# Designing a nanobody against a RelE/ParE family toxin

The target is a type II toxin-antitoxin system RelE/ParE family toxin.

Target sequence: MSERGWRVRLGATAEVDFANILKWTTENFGARQSRVYRDTLVHAIGELANGPDVVGSKARDEIIAGLRTLRVARRGRRGSHFLMYRAAPNSTIEIVRILHDRMDLRRHVPSVPDESTE

Starting nanobody, numbered sequentially along the chain: QVQLQESGGGLVQPGGSLRLSCAASGDTSDILFVGWYRQAPGHQRELVAVKFRSGFIFYTESVKGRFTISRDNARKMVYLQMNSLKPEDTAVYYCNALSMAFVAGKLVVNDYWGQGTQVTVSS

Predicted complex (target, then binder):
Amino acid sequence: MSERGWRVRLGATAEVDFANILKWTTENFGARQSRVYRDTLVHAIGELANGPDVVGSKARDEIIAGLRTLRVARRGRRGSHFLMYRAAPNSTIEIVRILHDRMDLRRHVPSVPDESTE
Amino acid sequence: QVQLQESGGGLVQPGGSLRLSCAASGDTSDILFVGWYRQAPGHQRELVAVKFRSGFIFYTESVKGRFTISRDNARKMVYLQMNSLKPEDTAVYYCNALSMAFVAGKLVVNDYWGQGTQVTVSS
Repeated sequence: MSERGWRVRLGATAEVDFANILKWTTENFGARQSRVYRDTLVHAIGELANGPDVVGSKARDEIIAGLRTLRVARRGRRGSHFLMYRAAPNSTIEIVRILHDRMDLRRHVPSVPDESTE
Repeated sequence: QVQLQESGGGLVQPGGSLRLSCAASGDTSDILFVGWYRQAPGHQRELVAVKFRSGFIFYTESVKGRFTISRDNARKMVYLQMNSLKPEDTAVYYCNALSMAFVAGKLVVNDYWGQGTQVTVSS
């Protein structure tokens, strides 16, 4: 187990996804439940600090080379979202989207040439 | 660590305006977003507005067009300009910030809250 780990950050589009999830959960379930789900998302994000190949991660090279997904429903936590991410230079993982599990992944991938070069 | 302190609450008549301020102290470099929540007596705390580090902002429906969140990074201040106030806006307003940082390869998340400032809209 590496003591240094990987750096993980949210891309701009993923921040919008996160914000929309917070808005929706607050409006439908209140602030307390929204914080619980926020913590679930954060927990899944934190597991990527162990590297891009964490248990349950799936390669999605058929969509874009290097793309991976990880369900937020992990270790007894509930959720209906995936983290969509890729490895970037300097042991950095960039989360590019946070999508509902019923969404078509191909339709929600940002354009590769203008995707952040983080 | 970050400490948040609100100010600017008070009593105002319907249709009036108030500007809430939130002073942040400590290391704010890892703040992902800042926001405002409110809680009326007998109600759950509800989201009012959030501003992300990227510049993305959203507002709950009931305040859209009337409230404006802004941030002054140099002064470490977050503001909520509240216009066209209604009695339904009466609540304790809380400043909130979420930080996400990686320390020694582990994610450290802190959820910071101020103590709240009372806003009362009454004739």

All structures and binding effects described here are computed predictions, and none has been measured.

## 1. F102L

F102L, in the binder's CDR3, leaves predicted affinity about the same. Phe102 rests against target Val8 and Ala49, whereas leucine meets target Trp6 and Arg7. One hydrophobic side chain seems able to replace another here by finding different partners. The starting nanobody remains the working design.

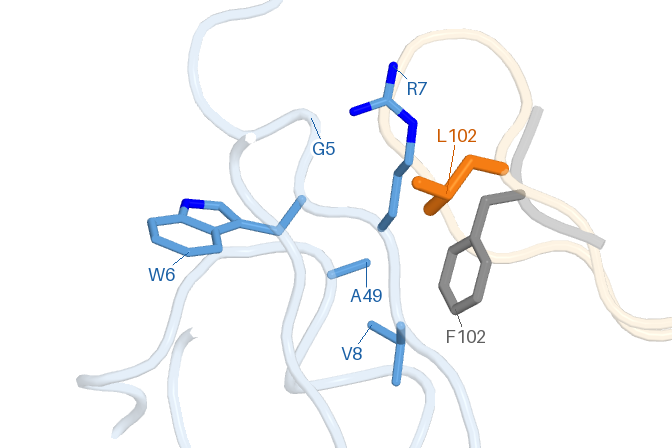
F102L, with the old side chain gray, the new one orange, and target Gly5, Trp6, Arg7, Val8 and Ala49 blue. Each close-up shows one of several predicted models, with close polar atoms joined by dashes; the text counts only contacts that most of the models share.

## 2. A104S

A104S, also in CDR3, makes no appreciable difference in silico. Neither alanine nor serine keeps a consistent contact with the target, so the added hydroxyl probably has nothing to engage. Ala104 stays.

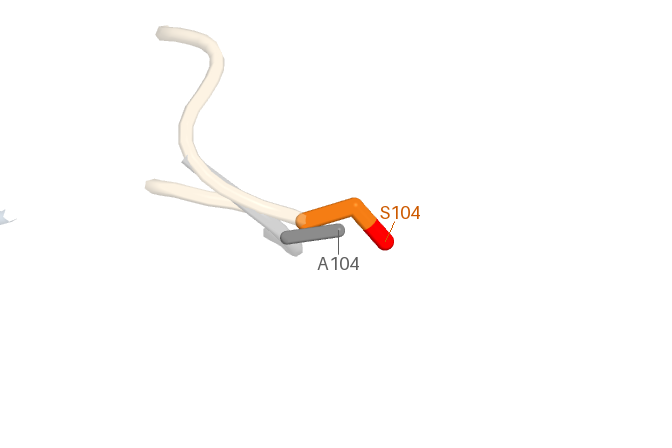
A104S, with the old binder laid onto the new pose and no target residue near enough to draw.

## 3. S54N

S54N, in CDR2, is predicted to destabilize the complex. Ser54 hydrogen-bonds to target Glu15, but with asparagine the binder cannot be placed reliably. Asparagine can also donate hydrogen bonds, so its greater bulk may be the difficulty. The change is dropped.

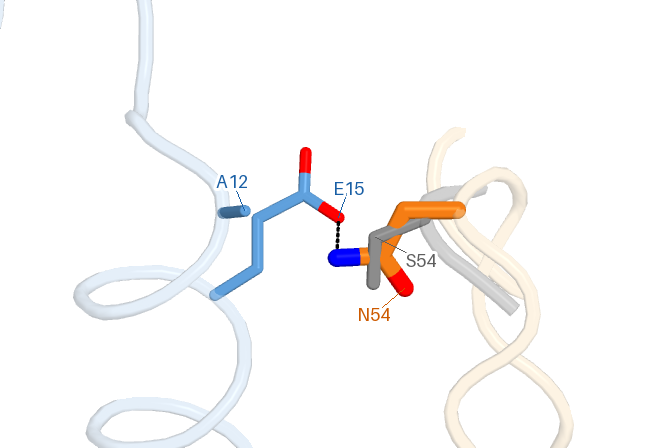
S54N beside target Ala12 and Glu15.

## 4. F33D

With F33D in CDR1, predicted affinity decreases. Phe33 lies against target Leu22, while the aspartate design has no dependable binding pose. A charged carboxylate is costly to remove from water, and a leucine partner would offer little in return. The working design keeps Phe33.

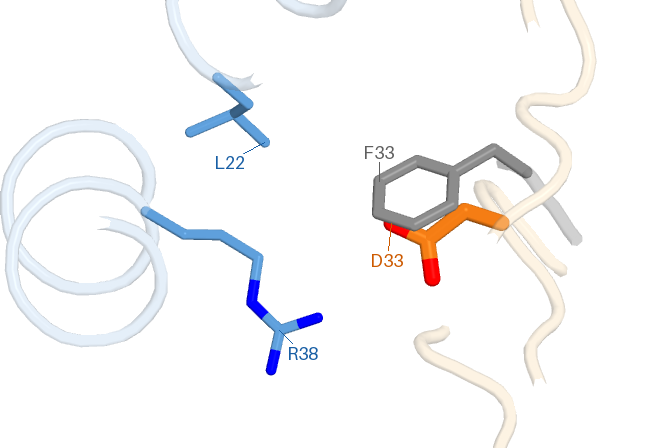
F33D with target Leu22 and Arg38.

## 5. L98F

L98F, in CDR3, is predicted to stabilize the complex greatly. Leu98 contacts target Arg38, and phenylalanine keeps that contact while reaching Val42, a turn further along the same helix. The broad ring plausibly covers this surface more fully.

CDR2 adjusts too: binder Phe52 and Phe58 gain target Leu22, and binder Phe56 gains target Asn20, although Phe58 leaves target Ala19. The L98F nanobody becomes the working design.

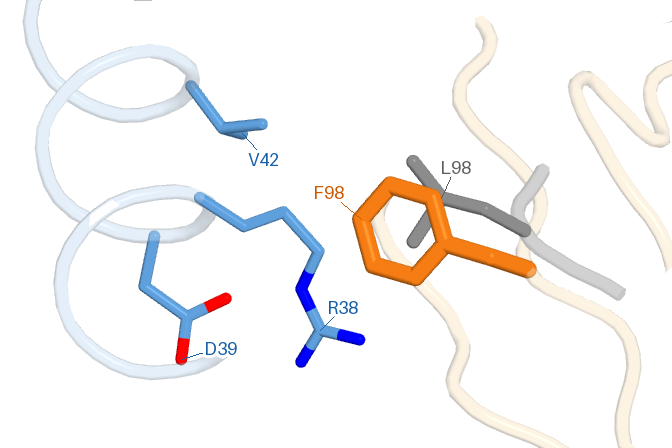
L98F next to target Arg38, Asp39 and Val42.

## 6. F98I

F98I, at the same position, underperforms the working design by a wide margin in silico. Isoleucine still touches target Arg38 and Val42, but the binder shifts. Its Phe33 trades target Leu22 for Phe18, and its Leu32 and Leu47 lose target Glu15 and Thr26, respectively. New framework contacts, including a hydrogen bond from binder Tyr37 to target Arg38, apparently fail to compensate. A flat ring may seat the binder better than a branched chain, and Phe98 stays.

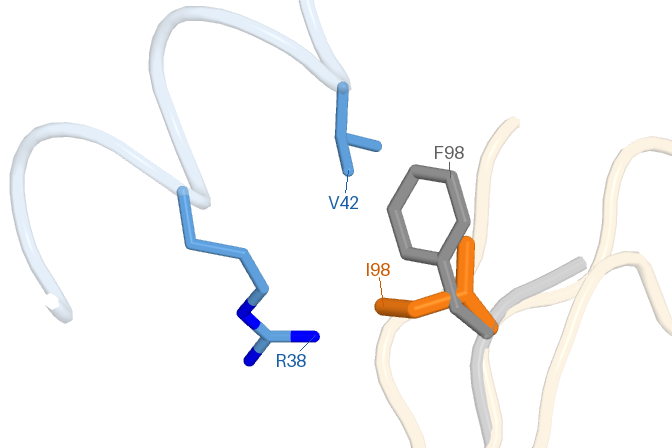
F98I near target Arg38 and Val42, with the old binder laid onto the new pose.

## 7. F52I

F52I, in CDR2, decreases predicted affinity. Phe52 contacts target Ala19 and Leu22, whereas isoleucine sits earlier on that helix, at Glu15 and Val16. Neighbouring contacts rearrange, and binder Ser54 loses its backbone hydrogen bond to target Glu15. Hydrophobicity alone seems insufficient without the ring's reach, so Phe52 is retained.

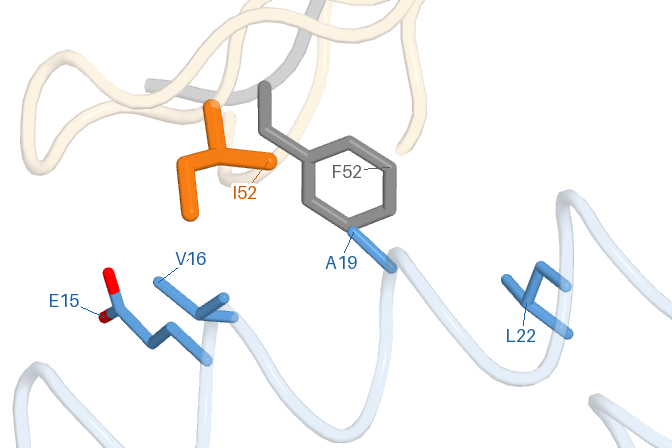
F52I among target Glu15, Val16, Ala19 and Leu22.

## 8. D111N

D111N, in CDR3, is predicted to destabilize the complex severely. Asp111 forms a salt bridge with target Arg38, which asparagine only grazes, and binder Phe52 also loses target Leu22. Because aspartate and asparagine are nearly the same size, the comparison points to the negative charge as the important feature. Asp111 stays.

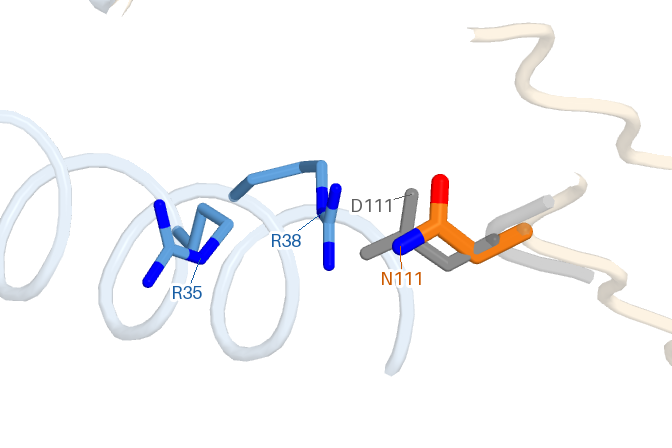
D111N with target Arg35 and Arg38.

## 9. F98W

With F98W in CDR3, predicted affinity decreases sharply. Tryptophan keeps target Arg38 and Val42 and adds Phe18. In CDR1, however, binder Leu32 loses target Leu10 and Glu15, and binder Phe33 loses target Leu22. The larger ring may gain its contact at that loop's expense. Phenylalanine, which also outperforms leucine and isoleucine in silico, is kept.

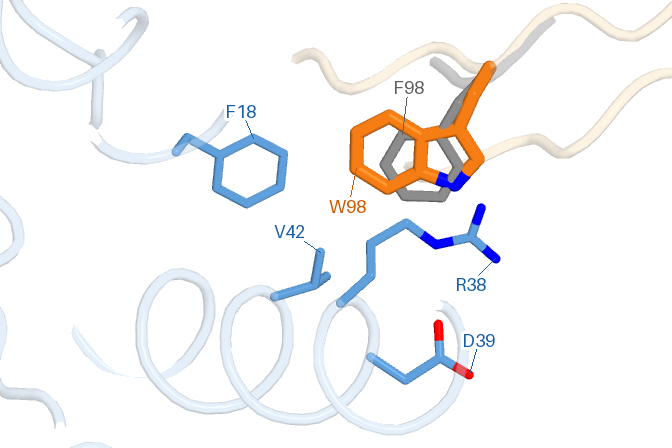
F98W beside target Phe18, Arg38, Asp39 and Val42.

## 10. M100N

M100N, in CDR3, falls far short of the working design in silico. Met100 touches target Leu10 and Val42, while the asparagine design yields no trustworthy pose. A flexible, nonpolar chain probably suits these hydrophobic partners much better than a short, polar amide does. The change is discarded.

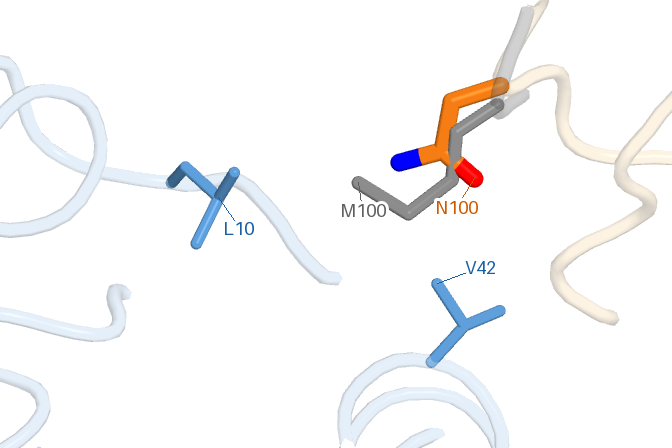
M100N near target Leu10 and Val42, with the variant laid onto the earlier design's pose.

## 11. F58N

F58N, in CDR2, is predicted to destabilize the complex. Phe58 lies against target Leu22 and Lys23. Asparagine keeps Lys23 and hydrogen-bonds to target Asn20, but it gives up Leu22, and binder Phe56 loses its own contact with Asn20. The new hydrogen bond apparently does not repay the lost packing, and Phe58 remains.

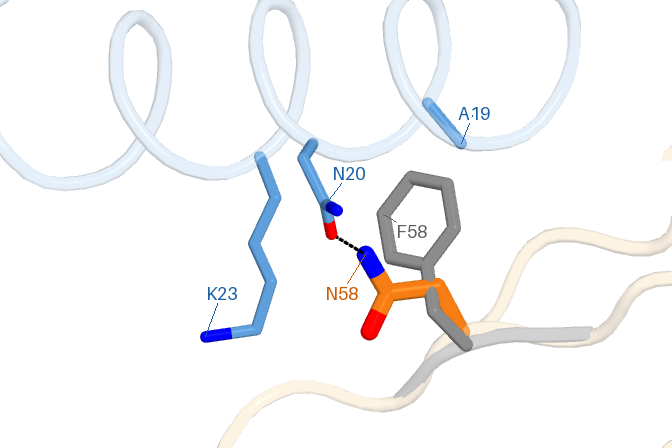
F58N with target Ala19, Asn20 and Lys23, the old binder laid onto the new pose.

## 12. R53H

R53H, in CDR2, performs on a par with the working design in silico. Arg53 makes a salt bridge to target Glu15, which histidine scarcely reaches. Meanwhile, binder Met100 gains target Ile45 and binder Phe102 gains target Arg7. These gains may offset the loss, or the bridge may contribute little; the contacts do not settle which. Arg53 is kept.

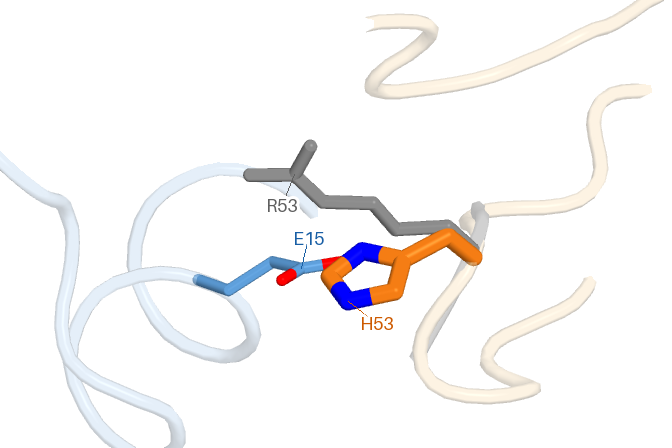
R53H beside target Glu15.

## 13. F58W

F58W, in CDR2, brings a large decrease in predicted affinity. Of phenylalanine's target partners, tryptophan retains Lys23 but not Leu22. Binder Phe52 also loses Leu22, and binder Phe56 loses target Asn20. Together with F58N, this suggests that the CDR2 aromatic cluster fits best with a ring of phenylalanine's size here. The working design is unchanged.

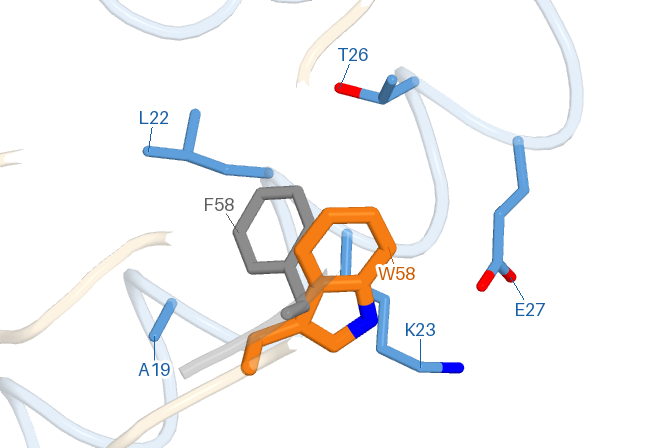
F58W among target Ala19, Leu22, Lys23, Thr26 and Glu27.

## 14. F102E

F102E, in CDR3, is predicted to destabilize the complex strongly. Glutamate abandons target Val8 and Ala49 and only brushes Lys23. The binder shifts, losing contacts as far away as CDR2, including that of its Phe58 with target Leu22. Since leucine is tolerated, the likely problem is a charge where the target offers a nonpolar patch. Phe102 stays.

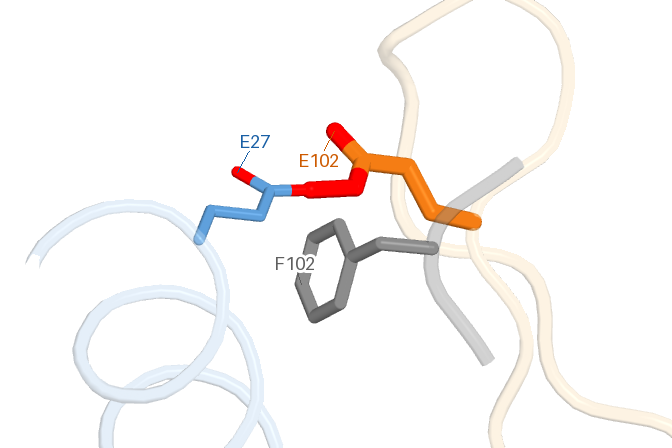
F102E and target Glu27, with the old binder laid onto the new pose.

## 15. S54G

With S54G in CDR2, predicted affinity increases. Both serine and glycine make a backbone hydrogen bond to target Glu15, and binder Met100 loses target Leu10, so the contacts do not explain the gain. Glycine's small size and backbone freedom may let the loop settle more comfortably, which would also fit the poorer result with asparagine. S54G joins L98F in the working design.

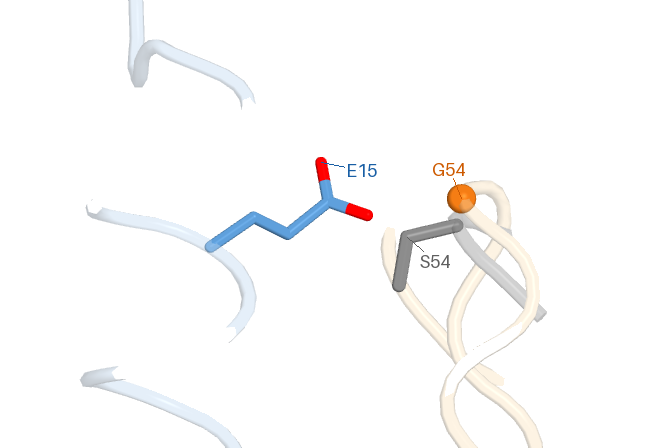
S54G beside target Glu15.

## 16. F102G

F102G, in CDR3, heavily underperforms in silico. In the working design, Phe102 nestles against target Val8, Ile45 and Ala49. Glycine holds no lasting contact, and the binder adopts a different pose. Read alongside the leucine and glutamate designs, this suggests that the loop needs a sizeable hydrophobic anchor. The change is not kept.

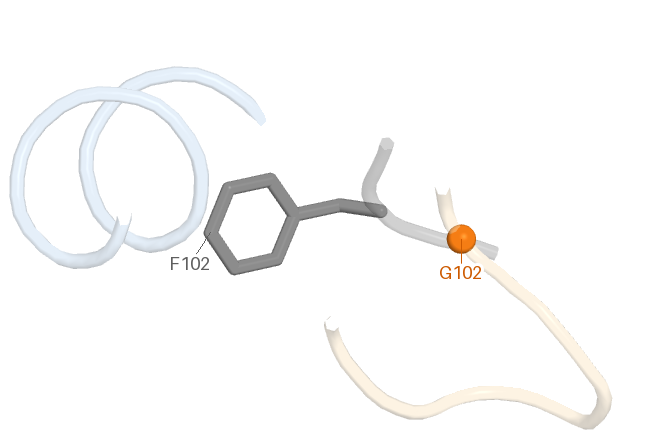
F102G, with the old binder laid onto the new pose and no target residue within drawing range.

## 17. V109L

V109L, in CDR3, decreases predicted affinity steeply. Val109 touches target Val42, and leucine adds target His43. Elsewhere, target Glu15 loses both its contact with binder Leu32 and its salt bridge with binder Arg53. Given the neutral result of R53H, that bridge alone is unlikely to explain the drop; the longer side chain may disturb the wider fit. Val109 is retained.

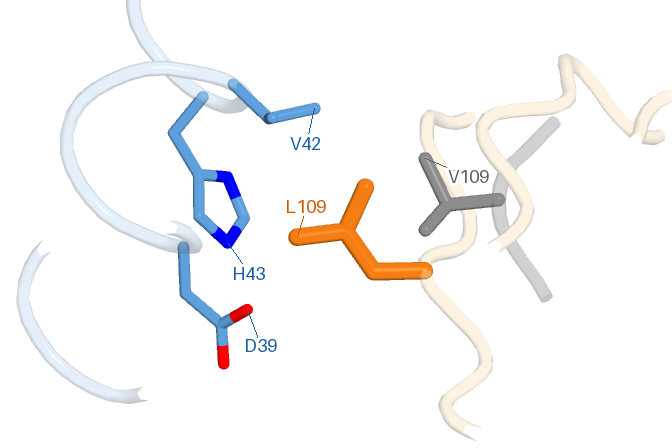
V109L next to target Asp39, Val42 and His43.

## What the target wants from a binder

The best design overall is L98F+S54G. It far outperforms the starting nanobody in silico, and its interface is modelled with confidence.

Final sequence: QVQLQESGGGLVQPGGSLRLSCAASGDTSDILFVGWYRQAPGHQRELVAVKFRGGFIFYTESVKGRFTISRDNARKMVYLQMNSLKPEDTAVYYCNAFSMAFVAGKLVVNDYWGQGTQVTVSS

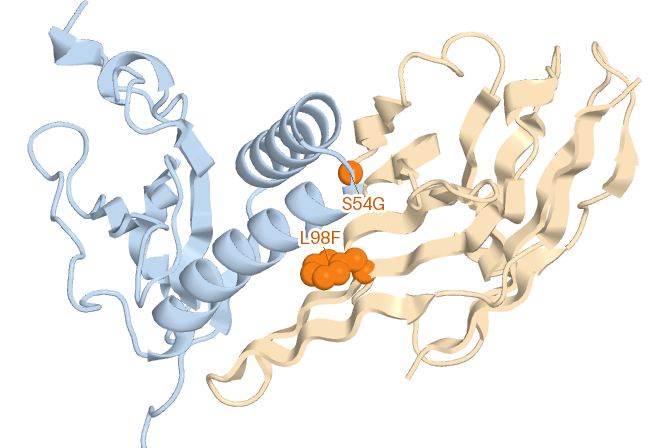
The final complex, with the target pale blue, the binder pale orange, and the changed residues of L98F+S54G as orange spheres.

The predictions favor a largely hydrophobic interface with closely matched side-chain sizes. In CDR3, binder Phe98 covers target Arg38 and Val42, with nonpolar Met100 and compact Val109 of the binder also meeting Val42. Binder position 102 needs a substantial hydrophobic group, phenylalanine or leucine, near the target strand containing Val8. Position 111 needs a negative charge to pair with target Arg38, whereas the salt bridge from binder Arg53 appears replaceable.

Along the target helix running from Glu15 to Lys23, the predictions favor phenylalanine at binder positions 33, 52 and 58, all converging on target Leu22. Binder position 54 does best as glycine, which bonds to target Glu15 through its backbone.

The changes to avoid are polar or charged replacements at binder positions 33, 58, 100 and 102, removal of the side chain at 102, and neutralization of Asp111. Isoleucine is a poor substitute for the rings at 52 and 98. Extra bulk also lowers predicted affinity, as with asparagine at 54, tryptophan at 58 or 98, and leucine at 109. An added contact appears to help only when the rest of the interface keeps its fit.